# Side-chain changes in a nanobody designed against an ester cyclase

The target was an ester cyclase from Caldilineaceae.

Target sequence: MSIERTRTVMNRYWSADHGDVSMLADDVVFTLMPTGQESHGPEAVLNTLNEFYRAAFDAGVEPRMTIFDDGHAVFEGTFVGRHVGEFAGIPATGKTVHVPICIIYDVEDEQIKRARVYFELPVLMQQLTATTLPV

Starting nanobody (numbered sequentially, not by an antibody scheme): QVQLVESGGGLVQAGGSLRLSCAASGFTRRPFMEYWYRQAPGKEREWVAAIFVSTGIAEYADSVKGRFTISRDNAKNTVYLQMNSLKPEDTAVYYCYVYSRGDYWGQGTQVTVSA

All structures and outcomes described here were computed predictions, unverified by experiment.

## 1. F52S and Y99F

In the starting binder, Phe52 of CDR2 lay against the target strand formed by Pro63, Arg64, Met65 and Thr66, while Tyr99 of CDR3 touched the target's Arg12. F52S and Y99F were evaluated together for their effect on binding, and the prediction was strongly unfavorable.

The variant could not be placed reliably on the target, and the starting design remained the parent. Losing the ring at position 52, the hydroxyl at position 99, or both could have been responsible.

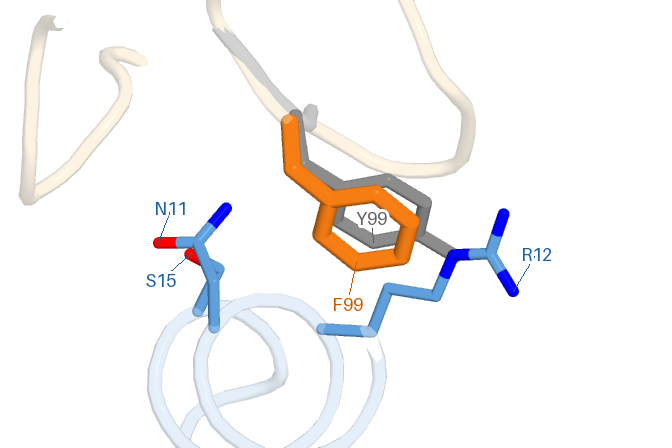
Y99F is overlaid on the parent's pose, with the old side chain in gray, the new one in orange and target residues Asn11, Arg12 and Ser15 in blue. Here and below, any dashes link polar atoms that lie close in one sampled model; only those that persist from model to model count as bonds in the text.

## 2. F52N

This variant changed only the binder's Phe52, putting a small polar amide where the ring had covered target residues Pro63 to Thr66. With F52N, recognition of the target was predicted to deteriorate sharply.

No dependable binding position emerged, and the change was dropped. This stretch of strand probably needed a broad nonpolar partner, which asparagine could not supply.

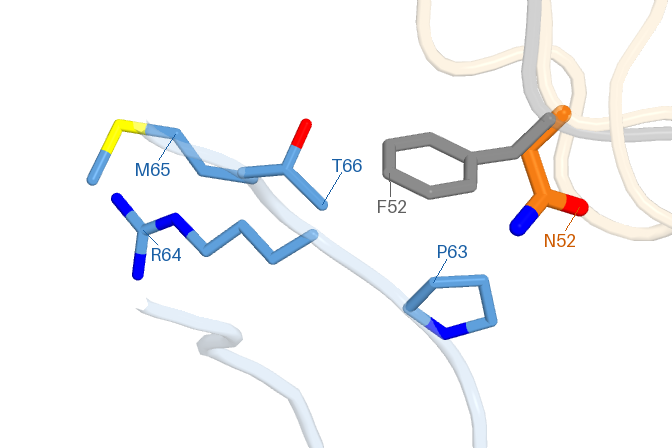
F52N is overlaid on the parent's pose beside target residues Pro63, Arg64, Met65 and Thr66.

## 3. M33A

Met33, in the binder's CDR1, only grazed Asn11 on a target helix. The change was M33A, and the modelled hold on the target became tighter.

Ala33 grazed Asn11 too, so the contacts did not explain the gain. Removing a long, flexible side chain may have helped neighboring residues settle. This variant became the parent.

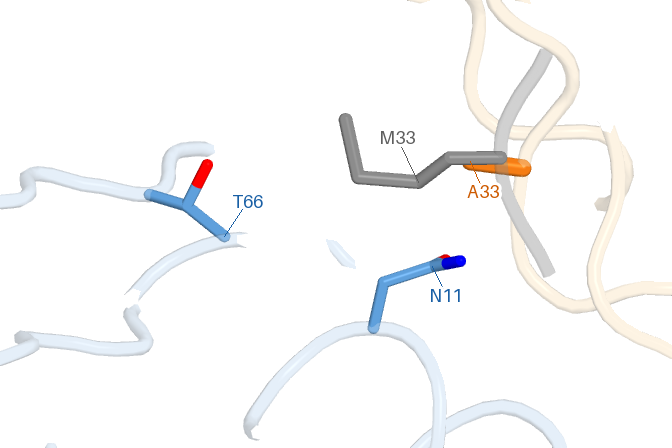
M33A is shown with target residues Asn11 and Thr66.

## 4. F32W

Phe32 of CDR1 sat where the target's helical Trp14 and Ser15 met its strand residues Pro63 and Phe75. F32W enlarged the ring, and in the prediction it seemed to hurt binding.

Trp32 kept those partners and also reached the target's Val61, but the binder's Phe52 lost touch with the target's Met65. In this parent, the larger ring may have been awkward to accommodate. The change was not kept.

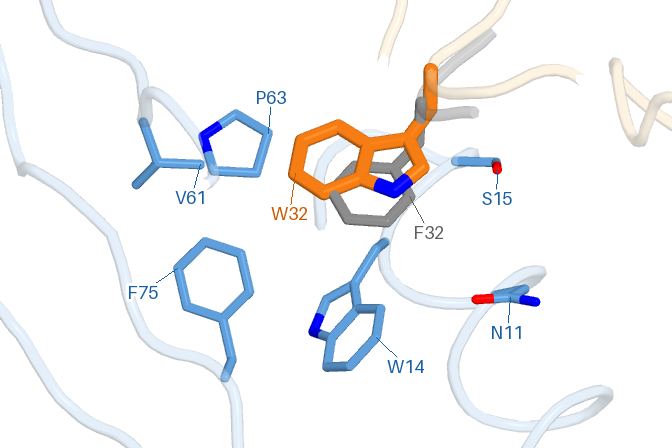
F32W is shown among target residues Trp14, Ser15, Val61, Pro63 and Phe75.

## 5. F32W and I57V

The same replacement of Phe32 was paired with a shortening of Ile57, a CDR2 residue that rested on the target's Arg64. Given F32W and I57V, computed binding dropped.

Trp32 again reached Val61, while Val57 only brushed the target's Pro63 and Arg64. The binder's Phe52 came away from both Met65 and Thr66, suggesting that isoleucine helped seat CDR2 along the strand. The parent was retained.

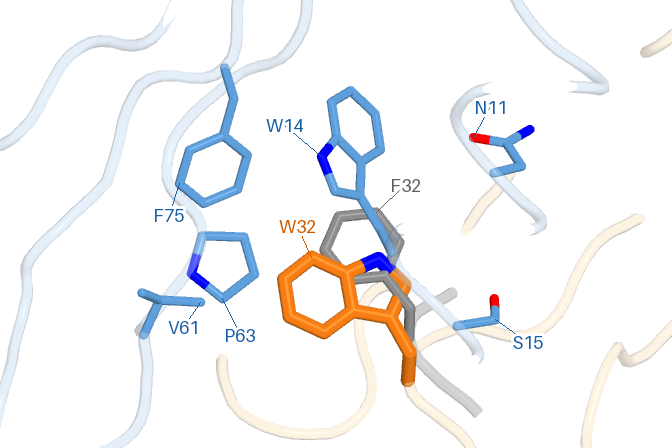
The F32W change of this pair appears with target residues Trp14, Ser15, Val61, Pro63 and Phe75.

## 6. F32W and A58G

Here the replacement of Phe32, between the target's helix and strands, accompanied a change at Ala58, a CDR2 residue with no persistent target contact. F32W and A58G were assessed together, and the predicted effect on binding was favorable.

Trp32 added Val61 to its partners and Phe52 lost Met65, just as in variant 4, while Gly58 made no lasting contact. Because the two variants differed only by A58G, glycine evidently helped when Trp32 was present. The contacts did not show why, although a more flexible backbone may have eased the fit. Both changes were carried forward with M33A.

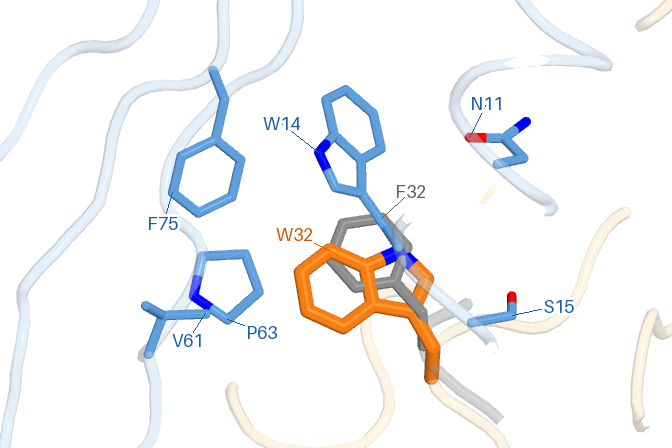
F32W is drawn against target residues Trp14, Ser15, Val61, Pro63 and Phe75.

## 7. F52L and D103A

In the new parent, Phe52 touched the target's Pro63 and Thr66, and Asp103 of CDR3 formed a salt bridge with the target's Arg12. With F52L and D103A, recognition was expected to deteriorate severely.

The variant had no convincing position on the target and was discarded. Leucine was nonpolar but lacked a flat aromatic face, and alanine could not pair with arginine. Either loss might have been enough.

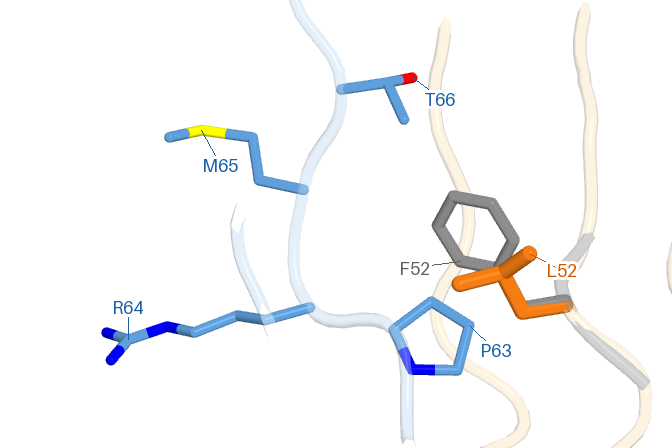
F52L is superimposed on the parent's pose near target residues Pro63, Arg64, Met65 and Thr66.

## 8. S54Y and T55H

In CDR2, Ser54 lightly touched the target's Val61 and Pro63, while Thr55 fitted against Glu62 and Pro63 and hydrogen-bonded to the Pro63 backbone. The changes were S54Y and T55H, and the predicted hold became far looser.

The structure of the complex was uncertain, and neither change was kept. Two bulky rings may have crowded the strand, or histidine may have been unable to reproduce threonine's hydrogen bond.

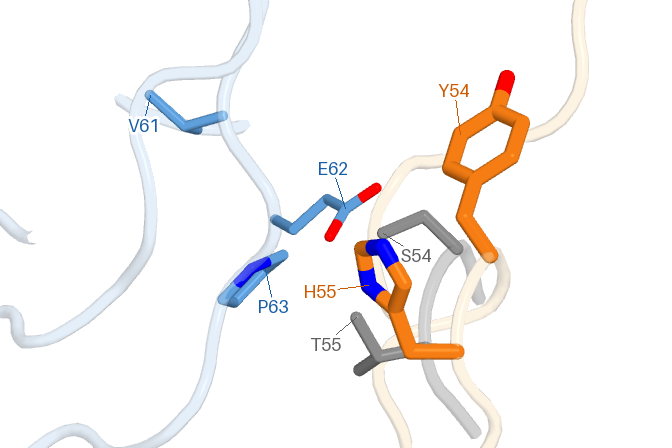
S54Y and T55H are overlaid on the parent's pose beside target residues Val61, Glu62 and Pro63.

## 9. Y35N and S100Y

Tyr35 of CDR1 leaned on the target's Asn11 and hydrogen-bonded to it, whereas Ser100 of CDR3 had no consistent target partner. In the prediction, Y35N with S100Y seemed to help binding.

Asn35 only skimmed Asn11, and Tyr100 gained no stable contact, so the contacts left the improvement unexplained. Neither change could be credited alone, although the Tyr35 hydrogen bond appeared dispensable in this combination. Both passed into the parent.

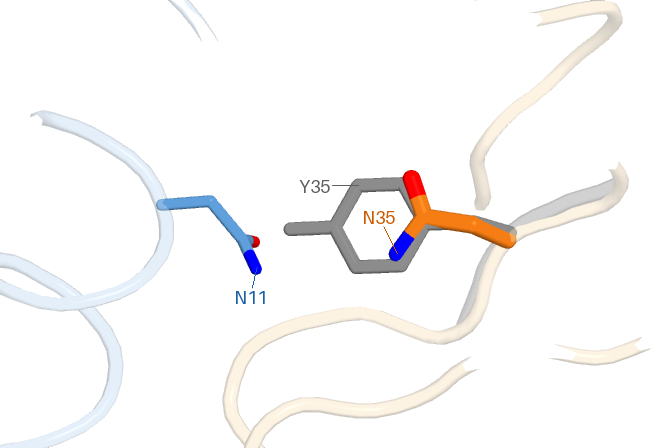
Y35N is shown next to the target's Asn11.

## 10. F52V and T55D

The binder's Phe52 covered the target's Pro63 and Thr66, and its Thr55 contacted Glu62 and Pro63, including the backbone hydrogen bond. Given F52V and T55D, predicted binding dropped steeply.

The binder adopted a different pose, in which Val52 and Asp55 made only glancing contact with the target's helical Asn11 and Arg7, respectively. Reduced nonpolar surface, a negative charge near Glu62, or both may have dislodged CDR2 from the strand. The variant was set aside.

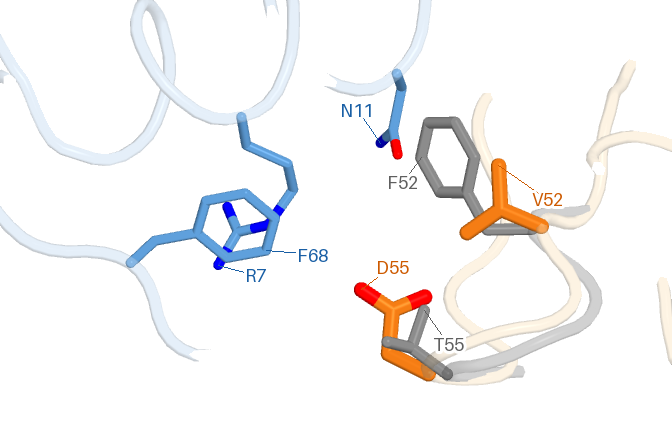
F52V and T55D are shown with target residues Arg7, Asn11 and Phe68, with the parent laid onto the new pose.

## 11. I57L and Y97N

The binder's Ile57 rested on the target's Arg64, and Tyr97 of CDR3 just reached the target's Asn11. When I57L and Y97N were evaluated, the computed verdict on binding was strongly unfavorable.

No new contacts could be assigned with confidence, and the parent stood. Leucine's different branching may have fitted the strand poorly, or Tyr97 may have supported the binder's own structure.

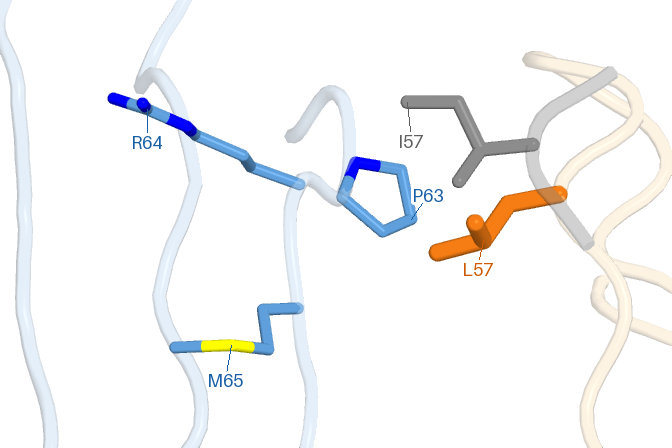
I57L is shown with target residues Pro63, Arg64 and Met65.

## 12. I57R and Y99F

The parent's Ile57 lay against the target's Arg64, and its Tyr99 now spanned Arg12 and Ser15 on the target helix. With I57R and Y99F, recognition was predicted to deteriorate greatly.

The variant lacked a reliable pose and was rejected. Arg57 could have repelled Arg64, and Phe99 lacked a potentially useful hydroxyl. As in variant 1, the effect of Y99F could not be separated from that of its companion.

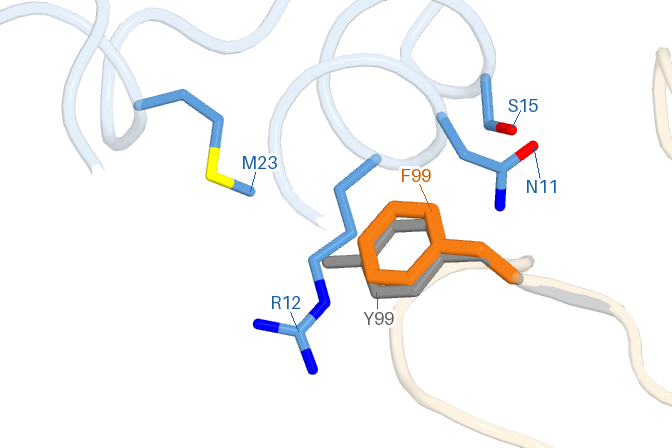
Y99F is overlaid on the parent's pose near target residues Asn11, Arg12, Ser15 and Met23.

## 13. T55M and Y99W

The binder's Thr55 hydrogen-bonded to the target strand at Pro63, while its Tyr99 met the helix at Arg12 and Ser15. Both were enlarged, by T55M and Y99W, and the modelled hold became much looser.

No trustworthy complex resulted, so the parent was kept. Methionine had no hydroxyl to offer the backbone, and tryptophan may have been too large to lie along the helix.

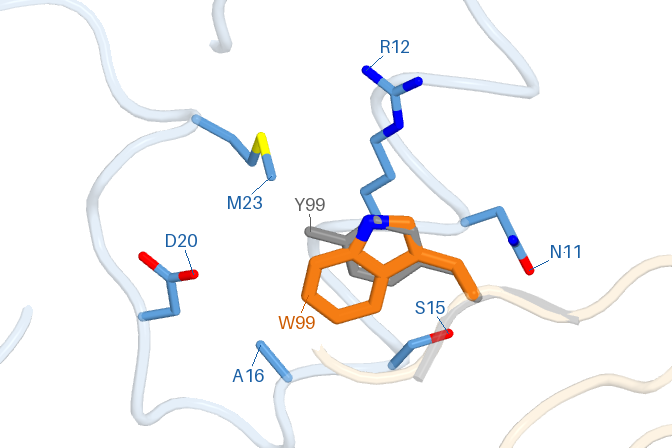
Y99W is superimposed on the parent's pose among target residues including Asn11, Arg12, Ser15 and Ala16.

## 14. R29I and Y99P

Arg29 of CDR1 formed a salt bridge with Asp17 in a target loop, and the binder's Tyr99 covered Arg12 and Ser15. R29I with Y99P seemed, by prediction, to hurt binding badly.

The binder's placement became uncertain, and both changes were dropped. Isoleucine removed the charge pairing, while proline removed the aromatic ring and may have distorted CDR3. Their separate costs were unknown.

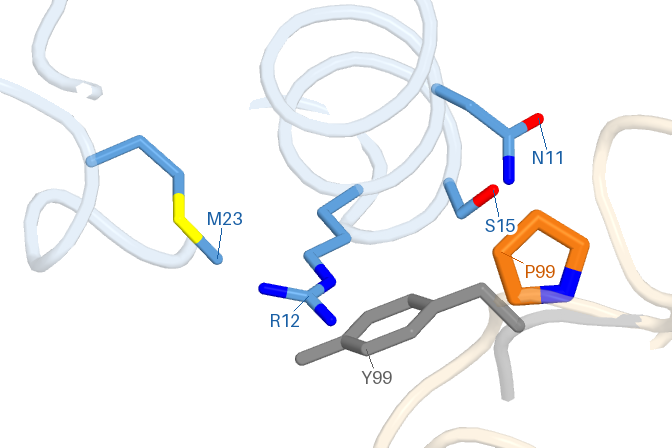
Y99P is overlaid on the parent's pose beside target residues Asn11, Arg12, Ser15 and Met23.

## 15. W32F and I57V

The binder's Trp32 contacted the target's Trp14, Ser15, Val61, Pro63 and Phe75, and its Ile57 contacted Arg64. Given the smaller side chains of W32F and I57V, expected binding fell.

Phe32 lost Val61 but kept the other partners, and Val57 only brushed Pro63 and Arg64. Thinner packing at either site could have explained the decline, so this pair did not establish that tryptophan alone was superior. The parent was unchanged.

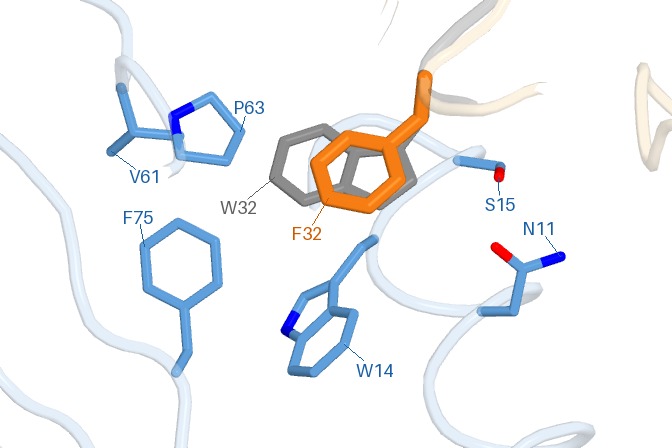
W32F is shown among target residues Trp14, Ser15, Val61, Pro63 and Phe75.

## 16. T55R

The binder's Thr55 sat against the target's Glu62 and Pro63 and hydrogen-bonded to the latter's backbone. T55R was evaluated alone, and the predicted effect on binding was strongly unfavorable.

The variant could not be positioned with confidence and was not kept. Although arginine might have paired with Glu62, a compact side chain with a well-placed hydroxyl probably mattered more here than complementary charge.

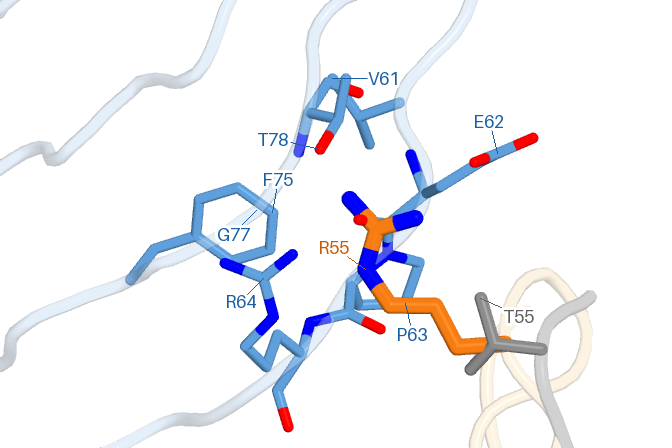
T55R is overlaid on the parent's pose near target residues including Val61, Glu62, Pro63 and Arg64.

## The final design and what the target favored

The best design was variant 9, which carried F32W, M33A, Y35N, A58G and S100Y. It was predicted to bind far better than the starting nanobody, and its interface was modelled with confidence.

Final sequence: QVQLVESGGGLVQAGGSLRLSCAASGFTRRPWAENWYRQAPGKEREWVAAIFVSTGIGEYADSVKGRFTISRDNAKNTVYLQMNSLKPEDTAVYYCYVYYRGDYWGQGTQVTVSA

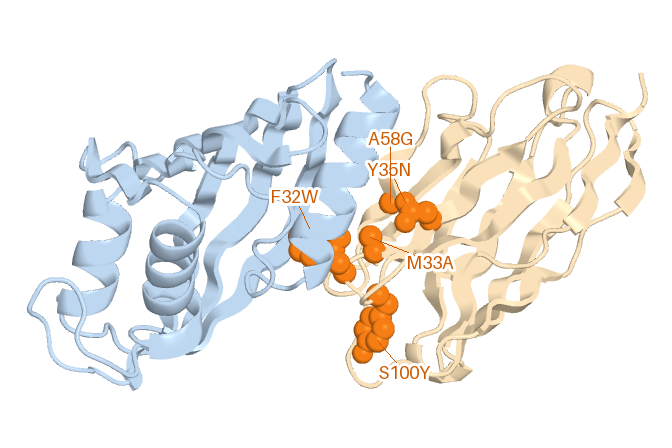
The final complex is shown with the target in pale blue, the binder in pale orange and the side chains that differ from the start as orange spheres.

Along the target strand from Glu62 to Thr66, the predictions favored a binder with an aromatic ring at position 52, a small hydrogen-bonding threonine at 55 and isoleucine at 57. Single changes supported the first two preferences, whereas the third rested on paired changes. The binder's Glu59, never varied, touched Met65 and hydrogen-bonded to the side chain and backbone of Thr66.

Between the target's helix and strands, the favored residue at binder position 32 was aromatic, with tryptophan bringing a gain only alongside Gly58. On the helix, the binder's Tyr99 covered Arg12 and Ser15, and its unvaried framework residue Trp47 lay against Arg7. Salt bridges joined the binder's Arg29 and Asp103 to the target's Asp17 and Arg12, respectively. Positions 29, 99 and 103 seemed worth preserving, although none was changed alone.

The predictions argued against small or polar residues at position 52 and long ones at 55, and less directly against a negative charge at 55, shortening Ile57 or breaking the salt bridges. They favored keeping the main contacts while adjusting their surroundings, as every accepted variant included a smaller residue at position 33, 35 or 58.